# Reshaping a minibinder against THEM4

The target was acyl-coenzyme A thioesterase THEM4 from an Omnitrophica bacterium.

Target sequence: MKKLELKDDGFCFVCGKKNRFGLKIDFTLEKPDKISCEFTPQKQHQGYANIVHGGIIGLILDEAMVQLLWKQGKLAVTADFQMRLREAAYTGEKLNFCARITKRKKRLIHTEATCCNMRGGIIAHAQAKCVLV

Starting binder, a 79-residue minibinder: DDDDEEDLNLEARILHDALTEVLKALKKEGMKEAPRLLNILEKIEKEGEKRGKKYFRKEINKHAKSIKRKMSEFLDANQ

Modelled complex:
Amino acid sequence: MKKLELKDDGFCFVCGKKNRFGLKIDFTLEKPDKISCEFTPQKQHQGYANIVHGGIIGLILDEAMVQLLWKQGKLAVTADFQMRLREAAYTGEKLNFCARITKRKKRLIHTEATCCNMRGGIIAHAQAKCVLV
Amino acid sequence: DDDDEEDLNLEARILHDALTEVLKALKKEGMKEAPRLLNILEKIEKEGEKRGKKYFRKEINKHAKSIKRKMSEFLDANQ
Repeated sequence: MKKLELKDDGFCFVCGKKNRFGLKIDFTLEKPDKISCEFTPQKQHQGYANIVHGGIIGLILDEAMVQLLWKQGKLAVTADFQMRLREAAYTGEKLNFCARITKRKKRLIHTEATCCNMRGGIIAHAQAKCVLV
Repeated sequence: DDDDEEDLNLEARILHDALTEVLKALKKEGMKEAPRLLNILEKIEKEGEKRGKKYFRKEINKHAKSIKRKMSEFLDANQ
């Protein structure tokens, strides 16, 4: 495979500060292998009336796992992403996200991420396999 | 079997991470017990690294109901 050059130009839909249509989420590195963020979805992020679109949740889960590696100085691409939506999330409610590295073998890094509401309800869980570039 | 055990261990990790994140948020909202409960969760995680996944799962499940109850009590009192 040809060498892939990965650059951040500020237009990421999830974290990019230059993307006026983006979510502009800030991620906090809690530990070397754990990251978190919070986000309160609004009306424009809904699927069915007042219910957050599952794809919005998936975008944030995926970005949390990528951001974790990025903040460690590692460039990686998601090779496999799996998510299970477990409960509905409602627009206007604060959601908490966290991601962690669960395993590393050479260029392959396993990550997982969880989204929950303020009452501890598990909204979604994701697992990914990321490949270092 | 091994798949059932792996599923139970995964559920325990998900629960631990969820409770941790919510307690951090509730700490910012003024929940006085949140630091103590976070310390319990951190200790369980550290001991789980030493003693294994079954220990981690058992300890998380042991504390989860009480932690959730305290979180709900705080939220209901501050509605």

All structures and outcomes described here were computed, and none was measured.

## Helix 1 and the target's strands

The first candidate, I14Q/E42Q, was predicted to perform worse than its parent, the starting design. Binder I14, in helix 1, had rested against target I122 and H125. Glutamine formed a hydrogen bond to H125 but left I122, and the salt bridge from binder R13 to target E112 also disappeared. Position 42, in helix 2, made no lasting contact with either residue in place. The hydrogen bond probably did not repay the lost nonpolar contact, and both substitutions were dropped.

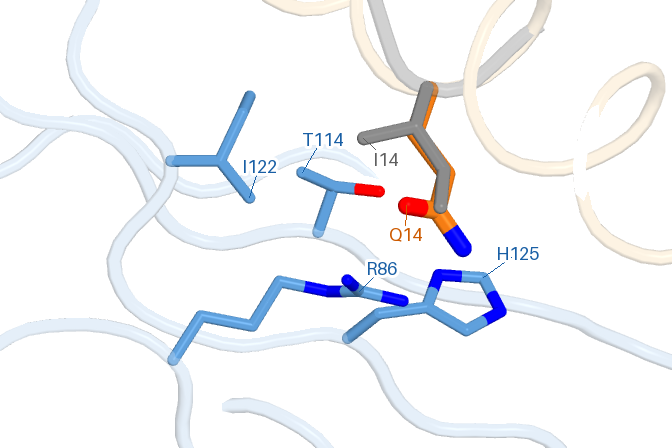
I14Q near target I122 and H125, with the old side chain gray, the new one orange and target residues blue. In every panel, a dashed line is a polar contact in that particular model; only those that persist from model to model count as bonds in the text.

The binder with D17Y/T20D was expected to bind less avidly than the parent. Binder D17 had formed salt bridges with target K34 and R100, despite lying near the like-charged E112. Tyrosine spread over target C98, R100, E112 and T114 and hydrogen-bonded to E112, while the new D20 paired with K34, which threonine had only grazed. Broader coverage apparently could not replace one carboxylate placed between two positive charges, so the parent stayed.

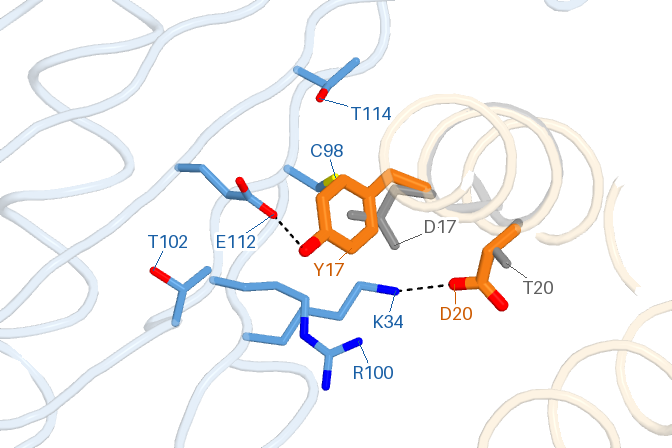
D17Y and T20D beside target K34, C98, R100, E112 and T114.

With A25K/L75Y, the complex was predicted to be more stable. Binder A25 had touched target M118, whereas the longer lysine lay along target N96 and E38 and formed a salt bridge with the latter. In helix 3, L75 had contacted target R119, and tyrosine covered M118 as well. The binder also shifted, bringing its L15 onto target I122 and its L19 onto G120, while R13 lost its bridge to E112. Either substitution, or the shift, could have supplied the gain. This candidate became the parent.

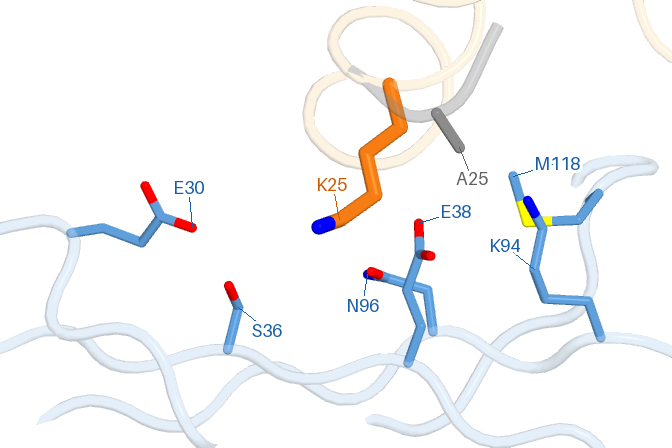
A25K among target E38, N96 and M118.

## The flanks at target R86 and R119

L15H/S72T left the predicted affinity essentially unaltered. Histidine only brushed target I122, where binder L15 had sat, but threonine in helix 3 made fuller contact with target R119 than serine had, and binder I14 returned to I122. Small gains and losses may have cancelled. The parent was kept.

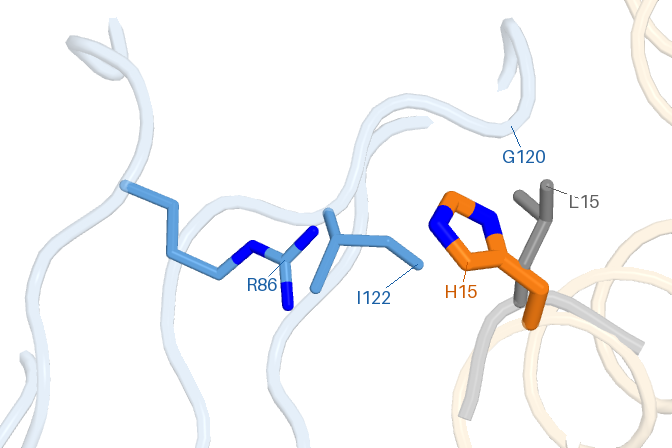
L15H near target R86, G120 and I122.

The E11V/D76K change seemed to hurt predicted binding severely. No reliable binding arrangement emerged, so new contacts could not be read, and the pair was discarded. In the parent, binder E11 had paired with target R86, and binder D76 with target R119. Valine removed one negative charge and lysine reversed the other, which could have turned the attraction to R119 into repulsion.

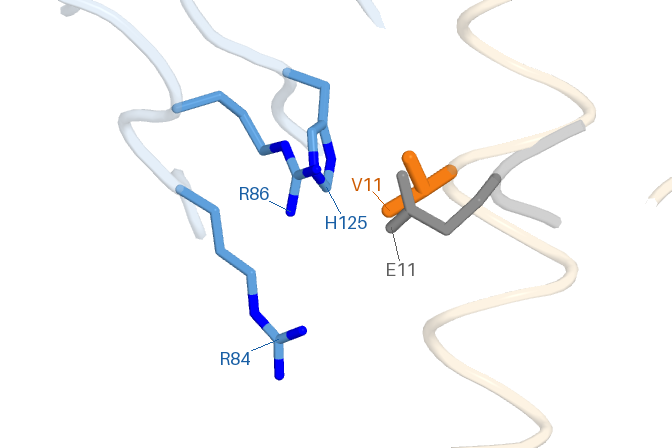
E11V near target R84, R86 and H125.

Against the target, the K25Y/L26I form performed worse than the parent in the predictions. Tyrosine at binder position 25 lay against target E38, K94 and M118, but an uncharged ring could not keep lysine's salt bridge to E38. Isoleucine at 26 skimmed M118 just as leucine had. The lost bridge was a plausible cause, although contacts changed elsewhere along helix 1 too. Neither substitution was retained.

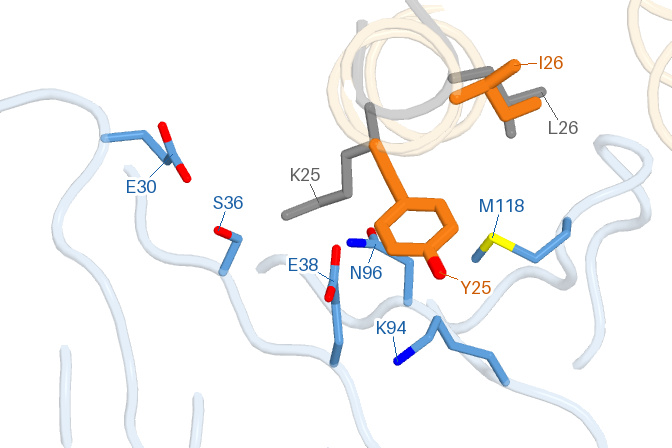
K25Y and L26I near target E38, K94, N96 and M118.

A binder carrying M71T/Y75Q was expected to hold the target less avidly than the parent. Both positions lay in helix 3, facing a target loop. Binder M71 had covered target R119 and G120; the shorter threonine hydrogen-bonded to the backbone of R119 but no longer reached G120. Glutamine at 75 kept tyrosine's neighbors, target M118 and R119, without its broad ring. The loop appeared to favor large, less polar side chains here, and the parent stood.

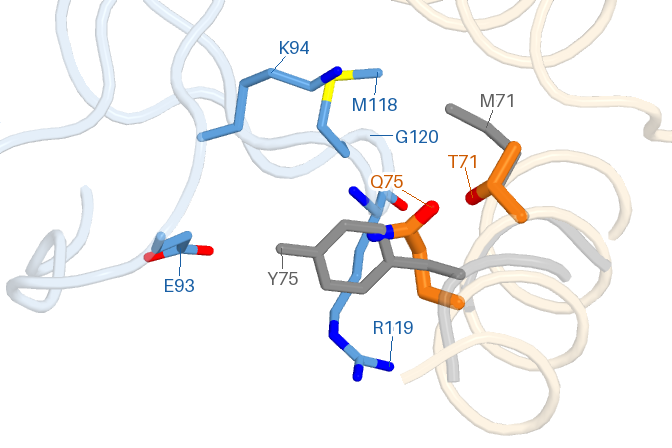
M71T and Y75Q facing target M118, R119 and G120.

After E11N/L15E, the modelled complex was about as stable as before. Asparagine gave up the salt bridge from binder position 11 to target R86, and glutamate at 15 kept only a glancing contact with target I122. Both original contacts therefore looked dispensable, which cast more suspicion on D76K in the earlier E11V/D76K pair. The parent was unchanged.

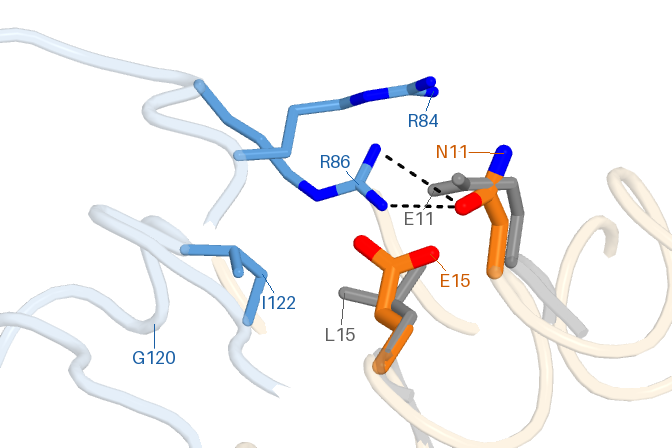
E11N and L15E near target R84, R86, G120 and I122.

Predicted affinity for K62R/M71I was badly compromised. The candidate could not be placed on the target with confidence and was set aside. Binder K62 had made no persistent target contact, while M71 had lain across target R119 and G120. Like threonine, isoleucine branches close to the backbone and lacks methionine's flexible reach. That suggested position 71 as the problem, though its effect was not isolated.

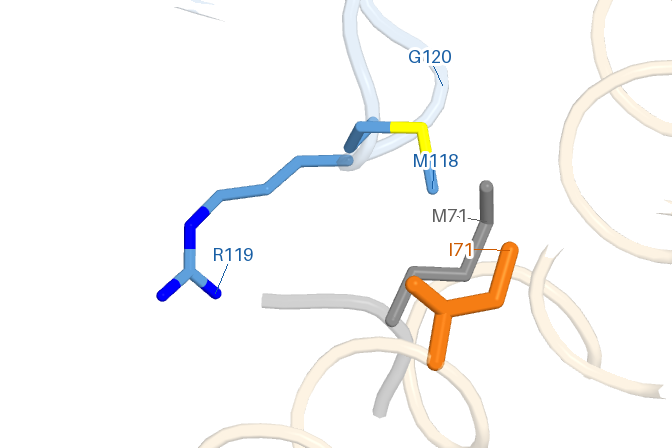
M71I beside target M118, R119 and G120.

## The central turns of helix 1

The E21K/D76E change appeared to weaken the modelled binding. Binder E21 had formed a salt bridge with target K34, whereas lysine made only fleeting contact with target E30, S36 and N96. Glutamate at 76 preserved the bridge to target R119. The likelier cost was thus at 21, where the new residue lost a partner without finding a firm replacement. The parent remained.

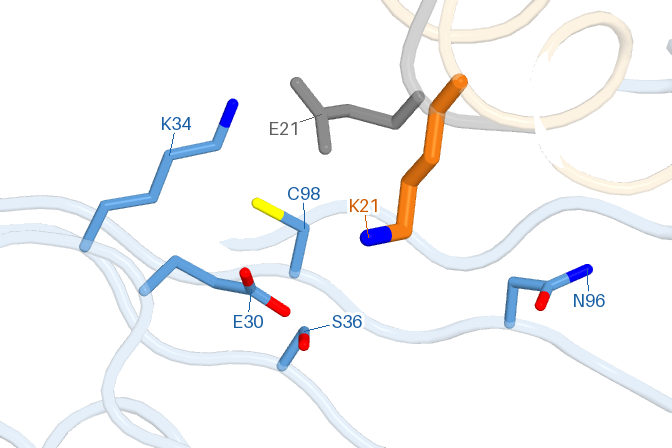
E21K among target E30, K34, S36 and N96.

The E11S/A18R form was predicted to perform on a par with the parent. Serine, like asparagine, surrendered the bridge to target R86. Binder A18 had touched target C116, and arginine extended over C98, T114 and I122 as well, but brought its positive charge close to target K34. Repulsion may have offset the added contact, and the pair was not adopted.

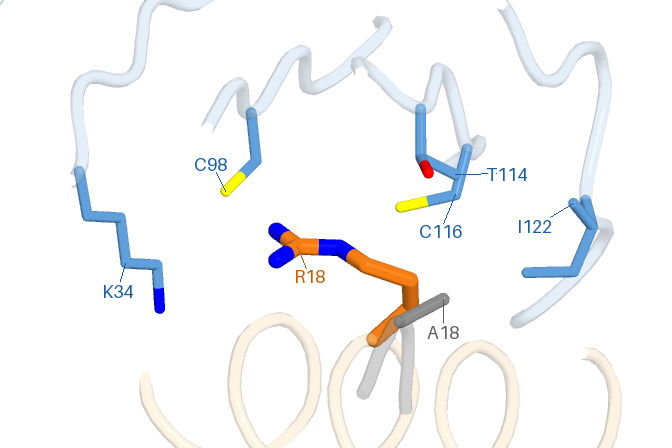
A18R near target K34, C98, T114, C116 and I122.

With L8E/I14A, the binder was expected to bind far less avidly than the parent. Binder position 8 had no stable hold on the target before or after. Alanine at 14 lost isoleucine's contact with target H125 and touched T114 instead, while binder R13 moved near the like-charged target R100. As with I14Q, removing a bulky hydrophobic group probably left this patch poorly filled. The candidate was dropped.

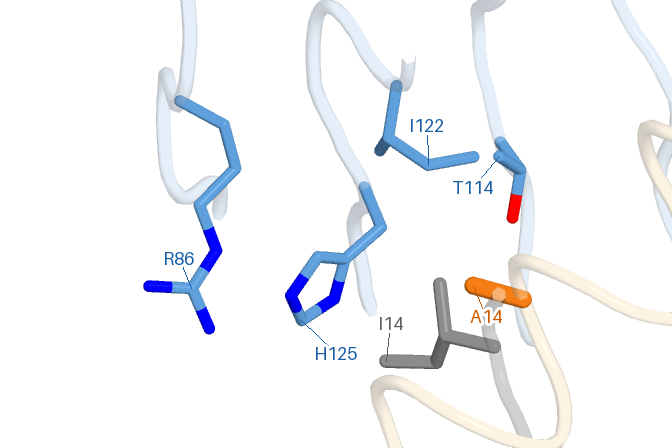
I14A near target T114, I122 and H125.

Once the binder acquired E21L/L26H, the predicted complex became much more stable. Leucine at 21 abandoned the salt bridge with target K34 and settled against target N96 and F97. Histidine at 26 leaned on target M118 and hydrogen-bonded to its backbone, where leucine had made only marginal contact. Elsewhere, binder R13 regained target E112, D17 paired with R100, and I14 returned to I122.

The K34 bridge had evidently been replaceable, perhaps because leucine found snug contact where lysine had not. Histidine, meanwhile, supplied a polar group that neither leucine nor isoleucine could offer at 26. The two substitutions shared the credit and were carried forward as the new parent.

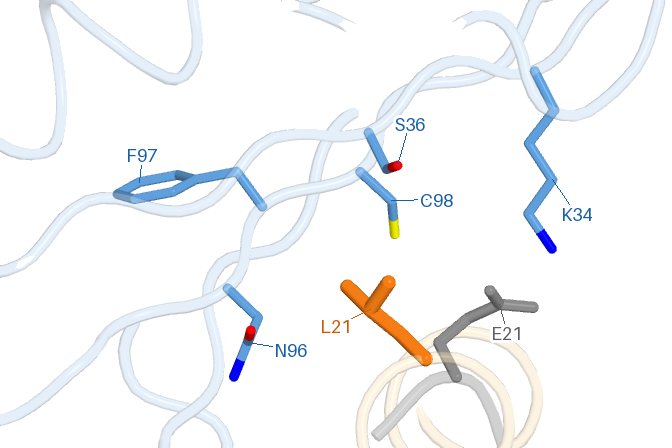
E21L among target K34, N96, F97 and C98.

V22M/K68V sharply compromised the predicted affinity. Binder V22 had sat against target M118, but the longer methionine contacted C116 and G120 instead. Valine at 68 lost lysine's faint contact with target R119 and G120, and the bridge from binder D76 to R119 broke. A poor fit at 22 might have unsettled the grip on this whole loop. The parent was retained.

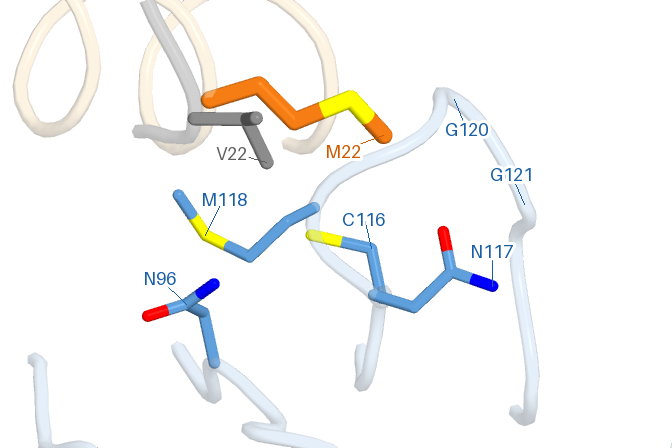
V22M near target C116, M118 and G120.

The A18E/V22T change seemed to damage predicted binding heavily. It yielded no trustworthy model of the complex and went no further. Both substitutions put polar groups into nonpolar contacts, binder A18 with target C116 and binder V22 with target M118. Threonine nearly matches valine in shape, so its hydroxyl was one suspect. Size alone was an unlikely explanation at 18, where arginine had been tolerated, but glutamate's short, charged side chain might have been hard to bury.

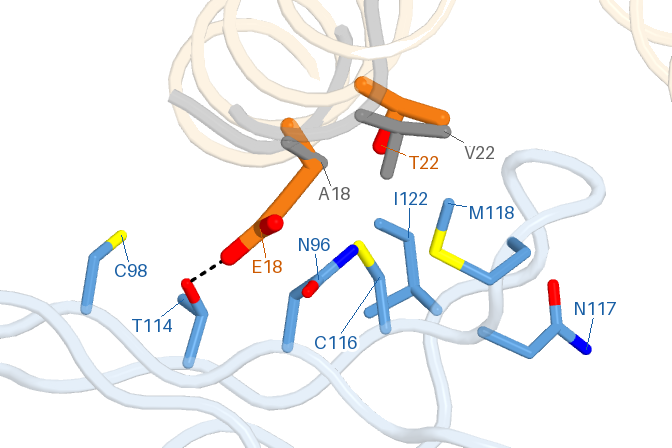
A18E and V22T facing target C98, C116, M118 and I122.

## The ends of helix 1's binding face

Against the target, the L10M/R13Q form was computed to perform about as well as the parent. Binder L10 had rested on target H125 and Q127, which methionine touched only lightly. Glutamine at 13 exchanged the salt bridge with target E112 for contact with R100. This end of the helix seemed to accept some loosening, and the parent stayed.

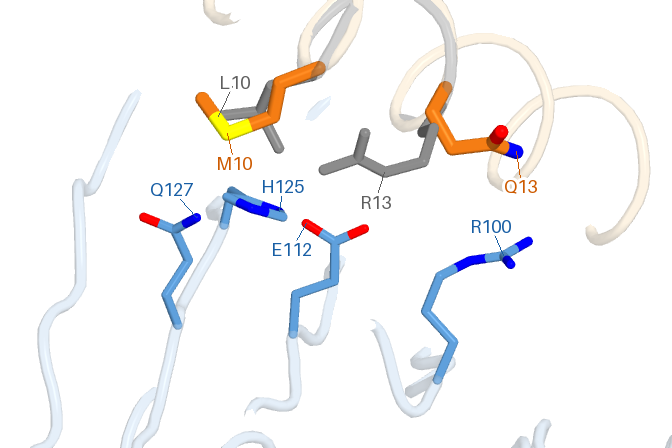
L10M and R13Q near target R100, E112, H125 and Q127.

The binder with E11S/K25R was expected to bind much less avidly than the parent. Its position on the target was left uncertain, and it was rejected. E11S had been tolerated alongside A18R in the previous parent, which pointed toward K25R. In the current parent, binder K25 formed a salt bridge with target E38, hydrogen-bonded to N96 and lay against M118. Arginine kept the charge, but its wide, flat tip may not have suited that arrangement.

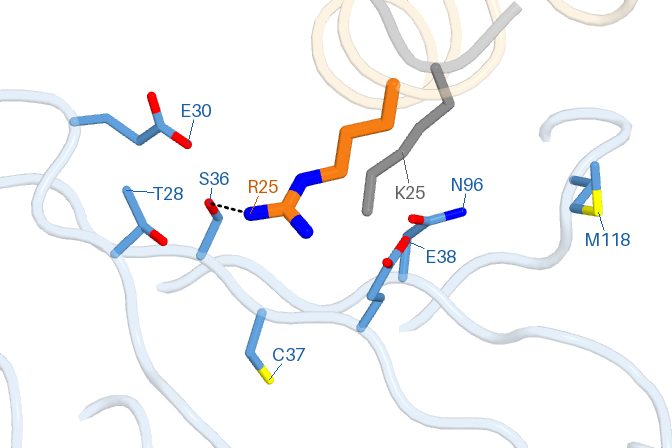
K25R among target E30, E38, N96 and M118.

With L10H/I14T, the complex was predicted to be less stable. Histidine at binder position 10 left target H125 and only grazed E112 and Q127. Threonine at 14 contacted target T114 and I122 but also lost H125, and binder R13 again moved from target E112 toward the like-charged R100. Uncovering H125 probably contributed to the loss, and the parent was kept.

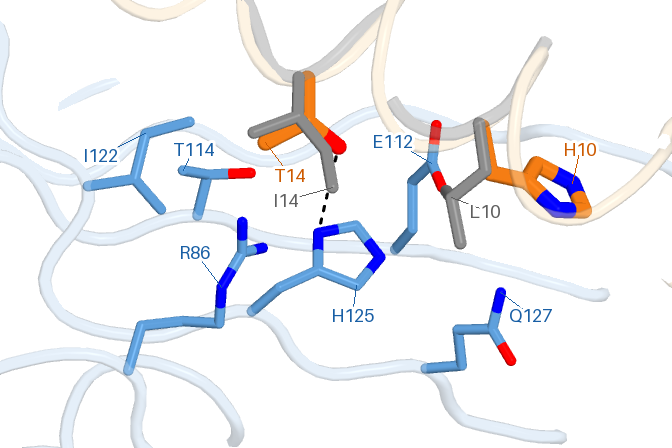
L10H and I14T near target E112, T114, I122, H125 and Q127.

For V22R/E45Q, the predicted affinity was severely compromised. No dependable complex was obtained, and the pair was discarded. Arginine put a long, charged side chain where binder V22 had met target M118, and glutamine removed the charge that had paired binder E45, in helix 2, with target K31. Either could have mattered, but the results with methionine and threonine also implicated position 22.

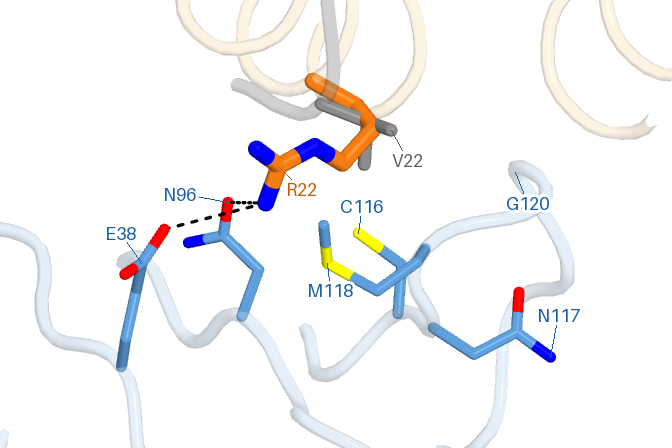
V22R near target N96, C116, M118 and G120.

## What the target wants from a binder

The best design combined E21L, A25K, L26H and L75Y, and was predicted to bind far better than the starting design, with a confidently modelled interface.

Final sequence: DDDDEEDLNLEARILHDALTLVLKKHKKEGMKEAPRLLNILEKIEKEGEKRGKKYFRKEINKHAKSIKRKMSEFYDANQ

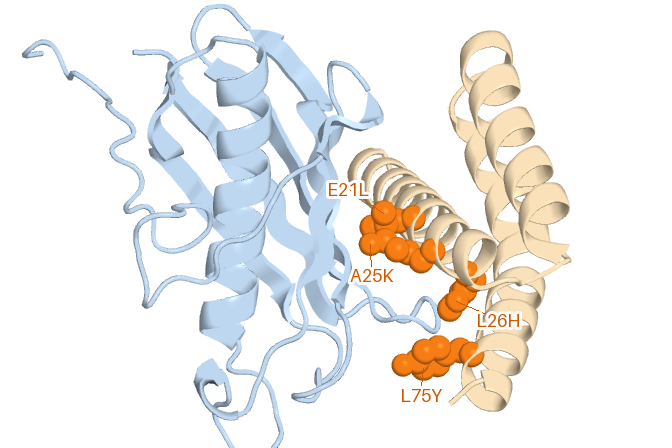
The whole final complex, with the target pale blue, the binder pale orange and side chains that differ from the start shown as orange spheres.

The predictions favored a mostly hydrophobic stripe along binder helix 1: isoleucine at 14 against target I122 and H125, leucine at 21 against N96 and F97, and compact valine at 22 against M118. Around it, they favored well-placed polar groups on the binder: aspartate at 17 between target K34 and R100, lysine at 25 reaching E38 and N96, and histidine at 26 bonding to the M118 backbone. From helix 3, the target's M118–G120 loop was best served by methionine at 71, tyrosine at 75 and an acidic residue at 76.

Binder positions 10, 11, 13 and 15 tolerated some change, and 18 accepted arginine. The predictions argued against smaller or polar residues at 14, longer or polar ones at 22, threonine or isoleucine at 71, lysine at 21 or 76, and even the seemingly conservative arginine at 25. Because every candidate carried two substitutions, these preferences for individual positions remained inferences.